Biochemist: The target is a PRD domain-containing protein from Clostridium gasigenes, and the binder is a nanobody. Each chain is numbered sequentially from its first residue.
Target sequence: MNINERVILLKQLQVISRNNYEALNSIINLIENSFNIDLSKENGEMFITHLSAVFSRDEKGEEINSLDESLLEEIYTNEYYNKAEAILKDIKEKVNYKIKKAEDSFIILHLCTLLGAVK
Starting nanobody, our first reference: QVQLQESGGGLVQPGGSLRLSCAASGDVDSIARLGWYRQSPGKQRELVATISILGVTTHVYSVKGRFTISRENAKNAWYLQMNSLKPEDTGVYYCHALDFKNEESWGQGTQVTVSS
Nothing here is measured: the structures are modelled, and the effect of each sequence change is inferred from how a structure prediction model rates the interface. The first candidate carries Asn102Phe, in CDR3. How does it fare?

Structural biologist: It is predicted to bind far worse, so the reference stays. Asn102 makes only slight contact with target Ser66, and with Phe102 the model no longer settles on a trustworthy placement. Perhaps a bulky, nonpolar ring suits this polar stretch of the target poorly.

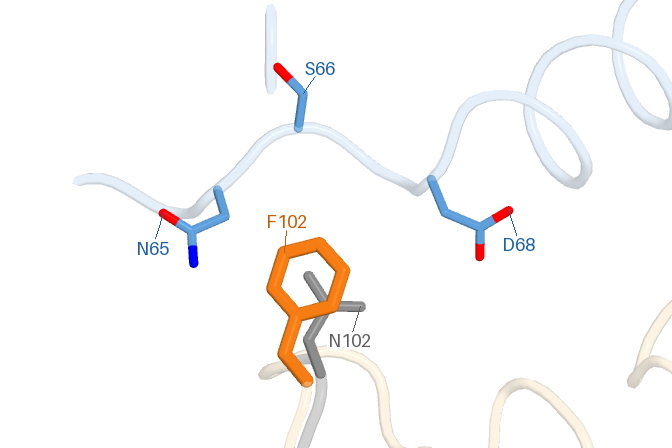
Asn102Phe laid onto the earlier design's pose, with the old side chain gray, the new one orange and target residues Asn65, Ser66 and Asp68 blue. Throughout, dashed lines are the polar contacts of just the one model drawn; the text counts only contacts that most of the models share.

Biochemist: The next candidate has two mutations, Asp29Met in CDR1 and Leu54Phe in CDR2. What happens?

Structural biologist: Together they are predicted to destabilize the complex severely, and the reference is unchanged. Before, the backbone of residue 29 hydrogen-bonds to target His50, while Leu54 packs against target Glu74, Ile75 and Leu109. Neither contact survives in a reliable pose. The larger Phe54 may not fit where leucine did, but this pair cannot tell us which mutation does the harm.

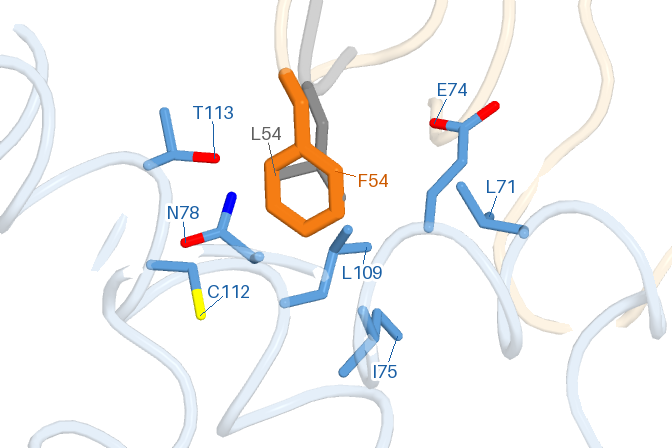
Leu54Phe, with target residues Leu71, Glu74, Ile75, Asn78, Leu109, Cys112 and Thr113.

Biochemist: Now Arg33Asn in CDR1 comes with Val56Thr in CDR2. Does the pair help or hurt?

Structural biologist: Predicted affinity is far lower, and neither mutation is kept. In the reference, Arg33 forms salt bridges with target Asp68 and Glu74 and a hydrogen bond to target Ser70; Val56 lies against Glu74. The candidate has no dependable pose. Asparagine is neutral, so losing the salt bridges is a likely contributor, though the share due to Val56Thr is unknown.

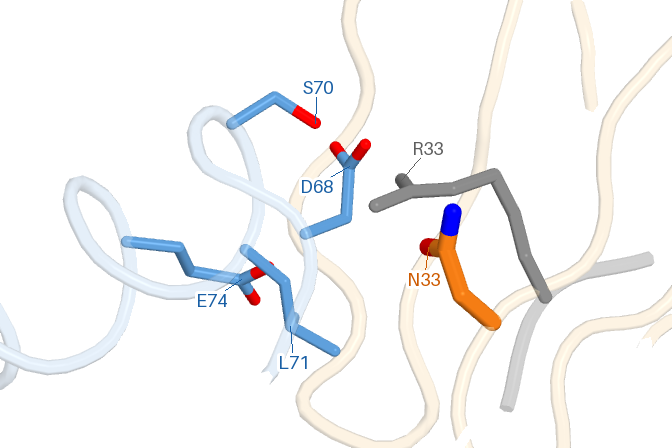
Arg33Asn, with target residues Asp68, Ser70, Leu71 and Glu74.

Biochemist: What does Leu54Phe do by itself?

Structural biologist: Alone, it is still predicted to bind far worse, so Leu54 stays in the reference. This mutation is therefore enough to cost the model its confident placement, whatever Asp29Met added earlier. Leucine's contacts with target Glu74, Ile75 and Leu109 are not replaced by phenylalanine's, probably because the ring is too large for the space.

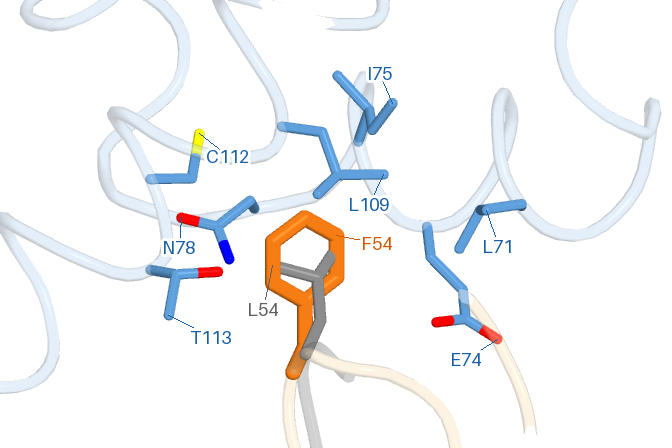
Leu54Phe as a single mutation, with target residues Leu71, Glu74, Ile75, Asn78, Leu109, Cys112 and Thr113.

Biochemist: Back in CDR3, the next mutation is Leu98Phe. Any effect?

Structural biologist: Predicted affinity is essentially unchanged, and the reference keeps Leu98. Leucine and phenylalanine alike only graze target Asp68. With so little contact on either side of the swap, the choice between these two nonpolar side chains probably matters little.

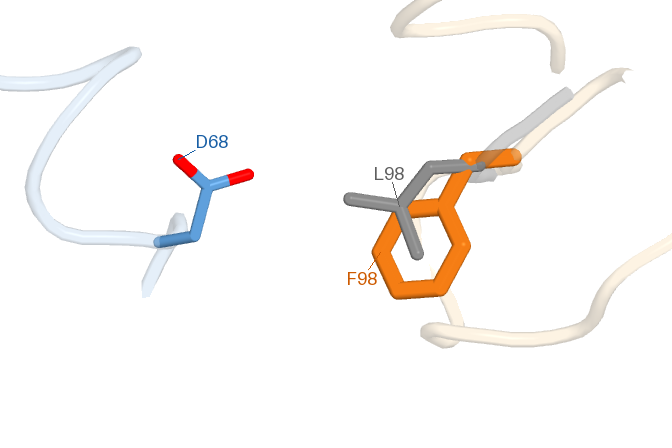
Leu98Phe, with target residue Asp68.

Biochemist: And Val56Ser, in CDR2?

Structural biologist: This candidate is predicted to bind worse, though it does not collapse as some others do. The reference is retained. Ser56 still rests against target Glu74, as Val56 does, so the contact list does not separate them. Serine is smaller and more polar, and may cover the nonpolar part of the glutamate side chain less well.

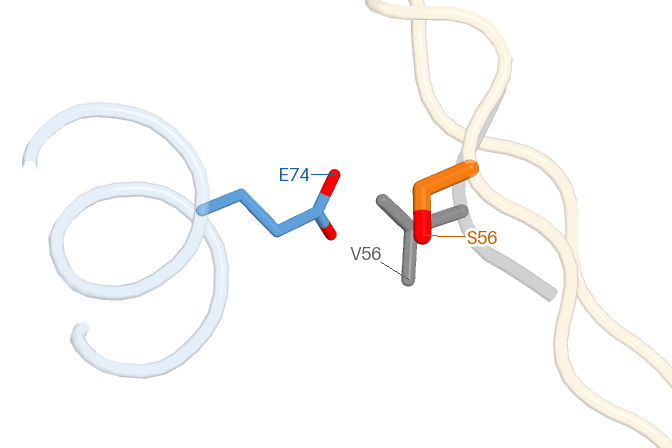
Val56Ser, with target residue Glu74.

Biochemist: Arg33Asn returns without a partner. What does it do alone?

Structural biologist: It is predicted to destabilize the complex strongly, and Arg33 remains. The single mutation is enough to lose a credible pose, along with the salt bridges to target Asp68 and Glu74 and the hydrogen bond to target Ser70. Asparagine is polar but uncharged, which plausibly falls short opposite two acidic residues.

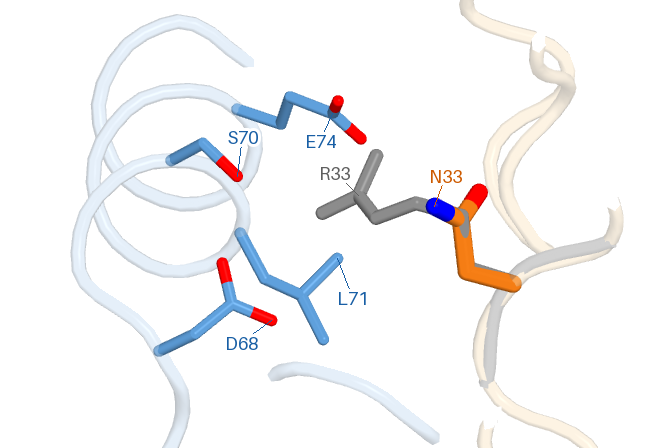
Arg33Asn laid onto the earlier design's pose, with target residues Asp68, Ser70, Leu71 and Glu74.

Biochemist: Next, Asp29Phe in CDR1 exchanges an acid for an aromatic ring. With what result?

Structural biologist: It is predicted to bind better, and the mutation is carried forward into a new reference. The backbone hydrogen bond to target His50 is kept, while Phe29 gains packing against target Glu45, Met46, Thr49 and His50. The neighbouring Ile53 also comes to rest on Met46. A likely reason is that the large ring buries nonpolar surface that aspartate could not.

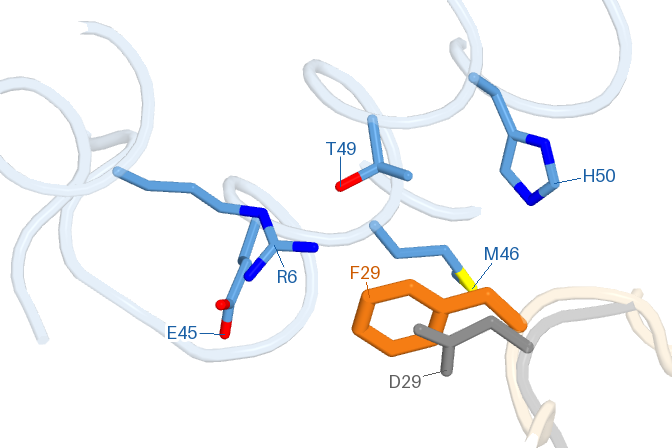
Asp29Phe, with target residues Arg6, Glu45, Met46, Thr49 and His50.

Biochemist: On that new reference, Val56Leu in CDR2 is paired with Phe100Leu in CDR3. How does the pair do?

Structural biologist: Predicted affinity drops sharply, and both original residues stay. Phe100 had been packing on target His50, Leu67, Phe106, Leu109 and His110, with Val56 against target Glu74; the candidate gives no reliable pose. Leucine at 100 is smaller and lacks the aromatic ring, which may leave this nonpolar patch less covered. The pair does not show how much each mutation costs.

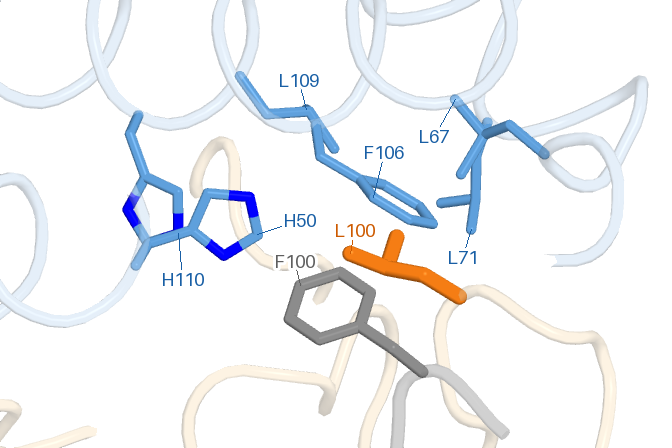
Phe100Leu, with target residues His50, Leu67, Leu71, Phe106, Leu109 and His110.

Biochemist: Another pair: Thr58Lys in CDR2 and Leu98Arg in CDR3. Both add positive charge. What comes of it?

Structural biologist: The pair is predicted to stabilize the complex, and both mutations enter the reference. The contacts do not explain why: Lys58 only brushes target Ser70, Arg98 has no lasting contact, and Arg33 even loses its hydrogen bond to Ser70. Longer-range attraction to the acidic residues nearby is possible, but that is a guess, and the gain cannot be assigned to either mutation.

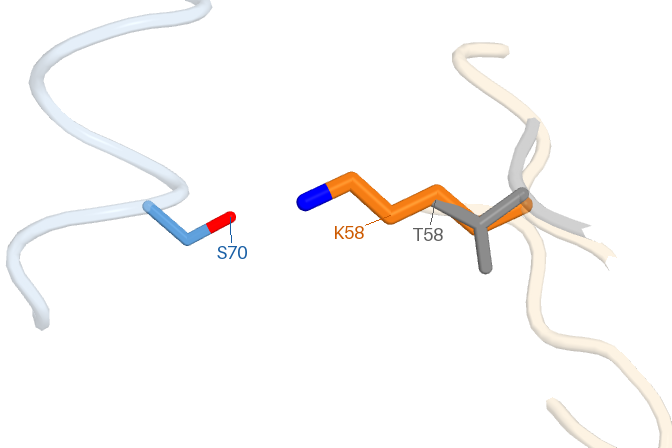
Thr58Lys, with target residue Ser70.

Biochemist: Arg33Gly removes the side chain at position 33 altogether. The outcome?

Structural biologist: It is predicted to bind far worse, and the reference holds. Arg33 is still making its salt bridges to target Asp68 and Glu74, and glycine has nothing to replace them with. No trustworthy pose remains, which fits a need for positive charge here.

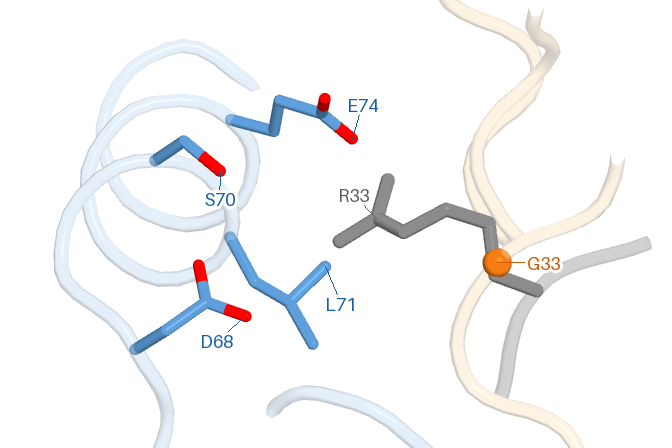
Arg33Gly, with target residues Asp68, Ser70, Leu71 and Glu74.

Biochemist: What about Arg33Ser together with Ser52Thr, in CDR1 and CDR2?

Structural biologist: Predicted affinity is again far lower, and neither mutation is adopted. Besides the Arg33 salt bridges, the reference has a hydrogen bond from Ser52 to target Glu74, and the model no longer places any of this with confidence. Serine at 33 carries no charge, the probable main loss; threonine at 52 keeps a hydroxyl, but its own effect is not isolated.

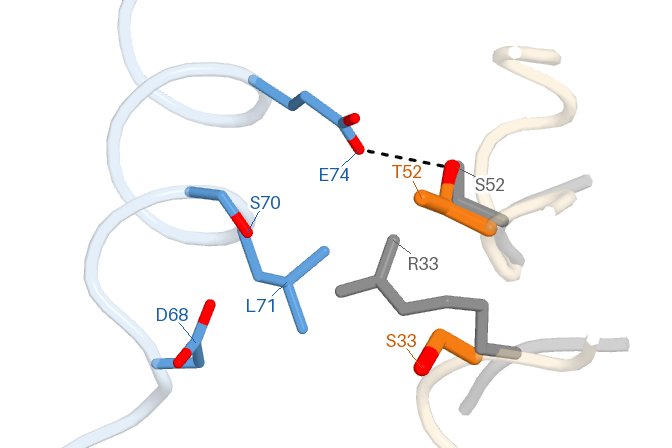
Arg33Ser and Ser52Thr, with target residues Asp68, Ser70, Leu71 and Glu74.

Biochemist: Two CDR2 mutations now, Ser52Pro and Leu54Ile. Are they tolerated?

Structural biologist: No, the complex is predicted to be strongly destabilized, and the reference stands. Ser52 hydrogen-bonds to target Glu74, and Leu54 packs on target Glu74, Ile75, Leu109 and Cys112. Proline's side chain cannot form a hydrogen bond, a plausible part of the loss. Isoleucine is as nonpolar as leucine but shaped differently, and its share remains open.

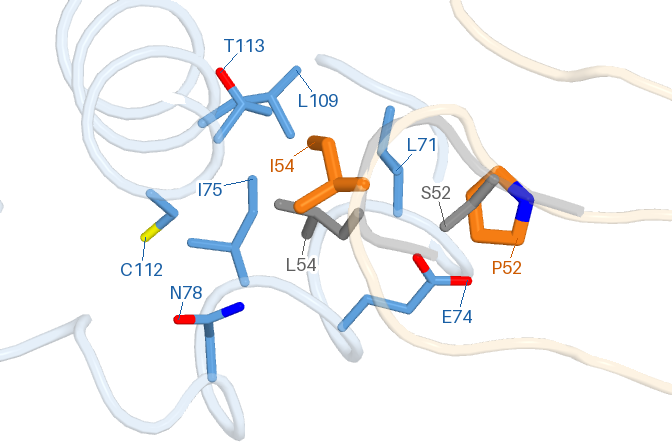
Ser52Pro and Leu54Ile laid onto the earlier design's pose, with target residues Leu71, Glu74, Ile75, Asn78, Leu109, Cys112 and Thr113.

Biochemist: Position 102 in CDR3 comes up again, now as Asn102Arg. What does the prediction say?

Structural biologist: Predicted affinity is higher, and Arg102 joins the reference. Asn102 had no steady contact, whereas the arginine side chain hydrogen-bonds to the backbone of target Ser66 and packs against target Asp68. Its length and positive charge probably suit this polar, acidic spot, neither of which asparagine offers; phenylalanine is large but uncharged.

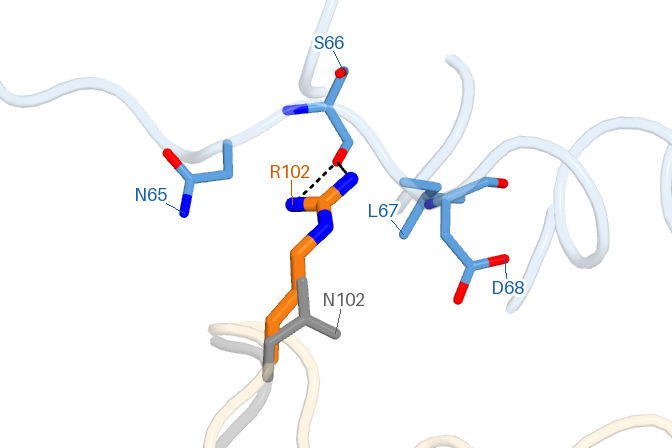
Asn102Arg, with target residues Asn65, Ser66, Leu67 and Asp68.

Biochemist: Then Ala32Ser in CDR1 with Val56Ile in CDR2. Any change?

Structural biologist: The pair is predicted to bind about equally well, so the reference is left as it is. Residue 32 touches target Leu71 only lightly with either side chain, and Ile56 packs on target Glu74 just as Val56 does. Both swaps are small, which may be why so little shifts.

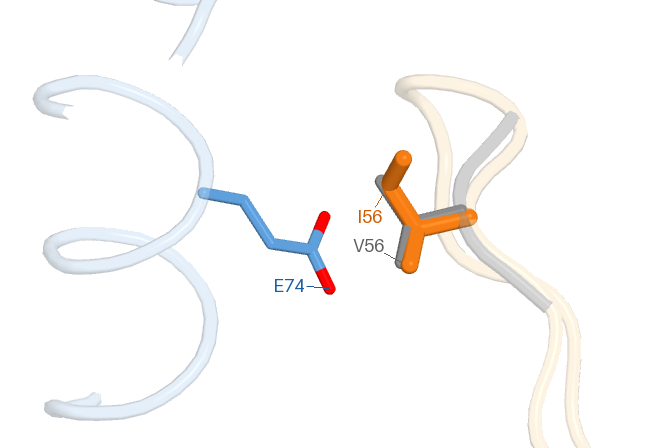
Val56Ile, with target residue Glu74.

Biochemist: And Phe100Leu without a partner?

Structural biologist: It is predicted to bind worse, and Phe100 stays. Phenylalanine packs on target Leu67, Phe106, Leu109 and His110; leucine keeps only Phe106. Elsewhere, a hydrogen bond to target Glu42 passes from the side chain of Asn73 to the backbone of Ala74. The smaller side chain's reduced coverage is the likeliest cause.

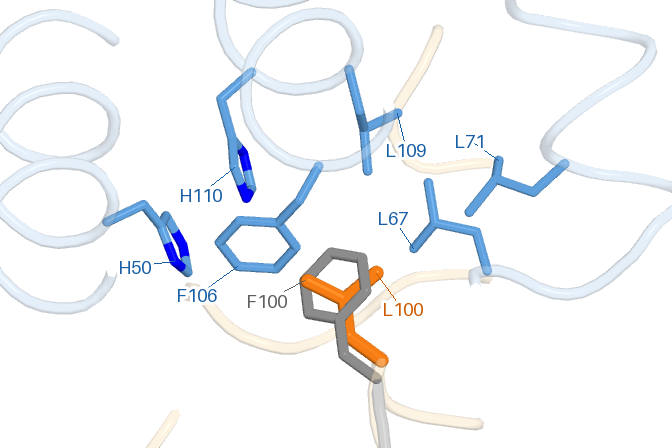
Phe100Leu as a single mutation, with target residues His50, Leu67, Leu71, Phe106, Leu109 and His110.

Biochemist: So which sequence is the best overall?

Structural biologist: The reference carrying Asp29Phe, Thr58Lys, Leu98Arg and Asn102Arg. It is predicted to bind far better than the starting nanobody, with a confidently modelled interface, though real binding remains unknown.
Final sequence: QVQLQESGGGLVQPGGSLRLSCAASGDVFSIARLGWYRQSPGKQRELVATISILGVTKHVYSVKGRFTISRENAKNAWYLQMNSLKPEDTGVYYCHARDFKREESWGQGTQVTVSS

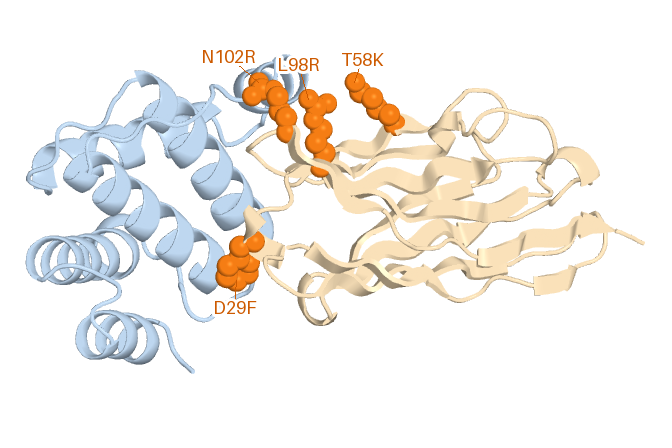
The whole final complex, with the target pale blue, the nanobody pale orange and the side chains that differ from the start shown as orange spheres.

Biochemist: What, then, does this target want from a binder?

Structural biologist: The predictions favor arginine at 33, facing target Asp68 and Glu74; every uncharged replacement tried there fared far worse, alone or paired. They favor nonpolar side chains over the helical surface: phenylalanine at 29 near target Met46, leucine at 54 near Ile75 and Leu109, and phenylalanine at 100 near Leu67, Phe106 and Leu109. Avoid phenylalanine at 54 and leucine at 100.

At 102, a long, positively charged side chain is favored beside target Ser66 and Asp68, and phenylalanine is not. At 56, valine is preferred to serine, and isoleucine appears acceptable.

Some lessons stay tentative. Ser52 hydrogen-bonds to target Glu74 and seems worth keeping, but it was changed only alongside other residues. Lys58 and Arg98 help as a pair, for reasons the contacts do not show. Ile53 and Asn73 also touch the target, yet neither was varied, so their importance is untested.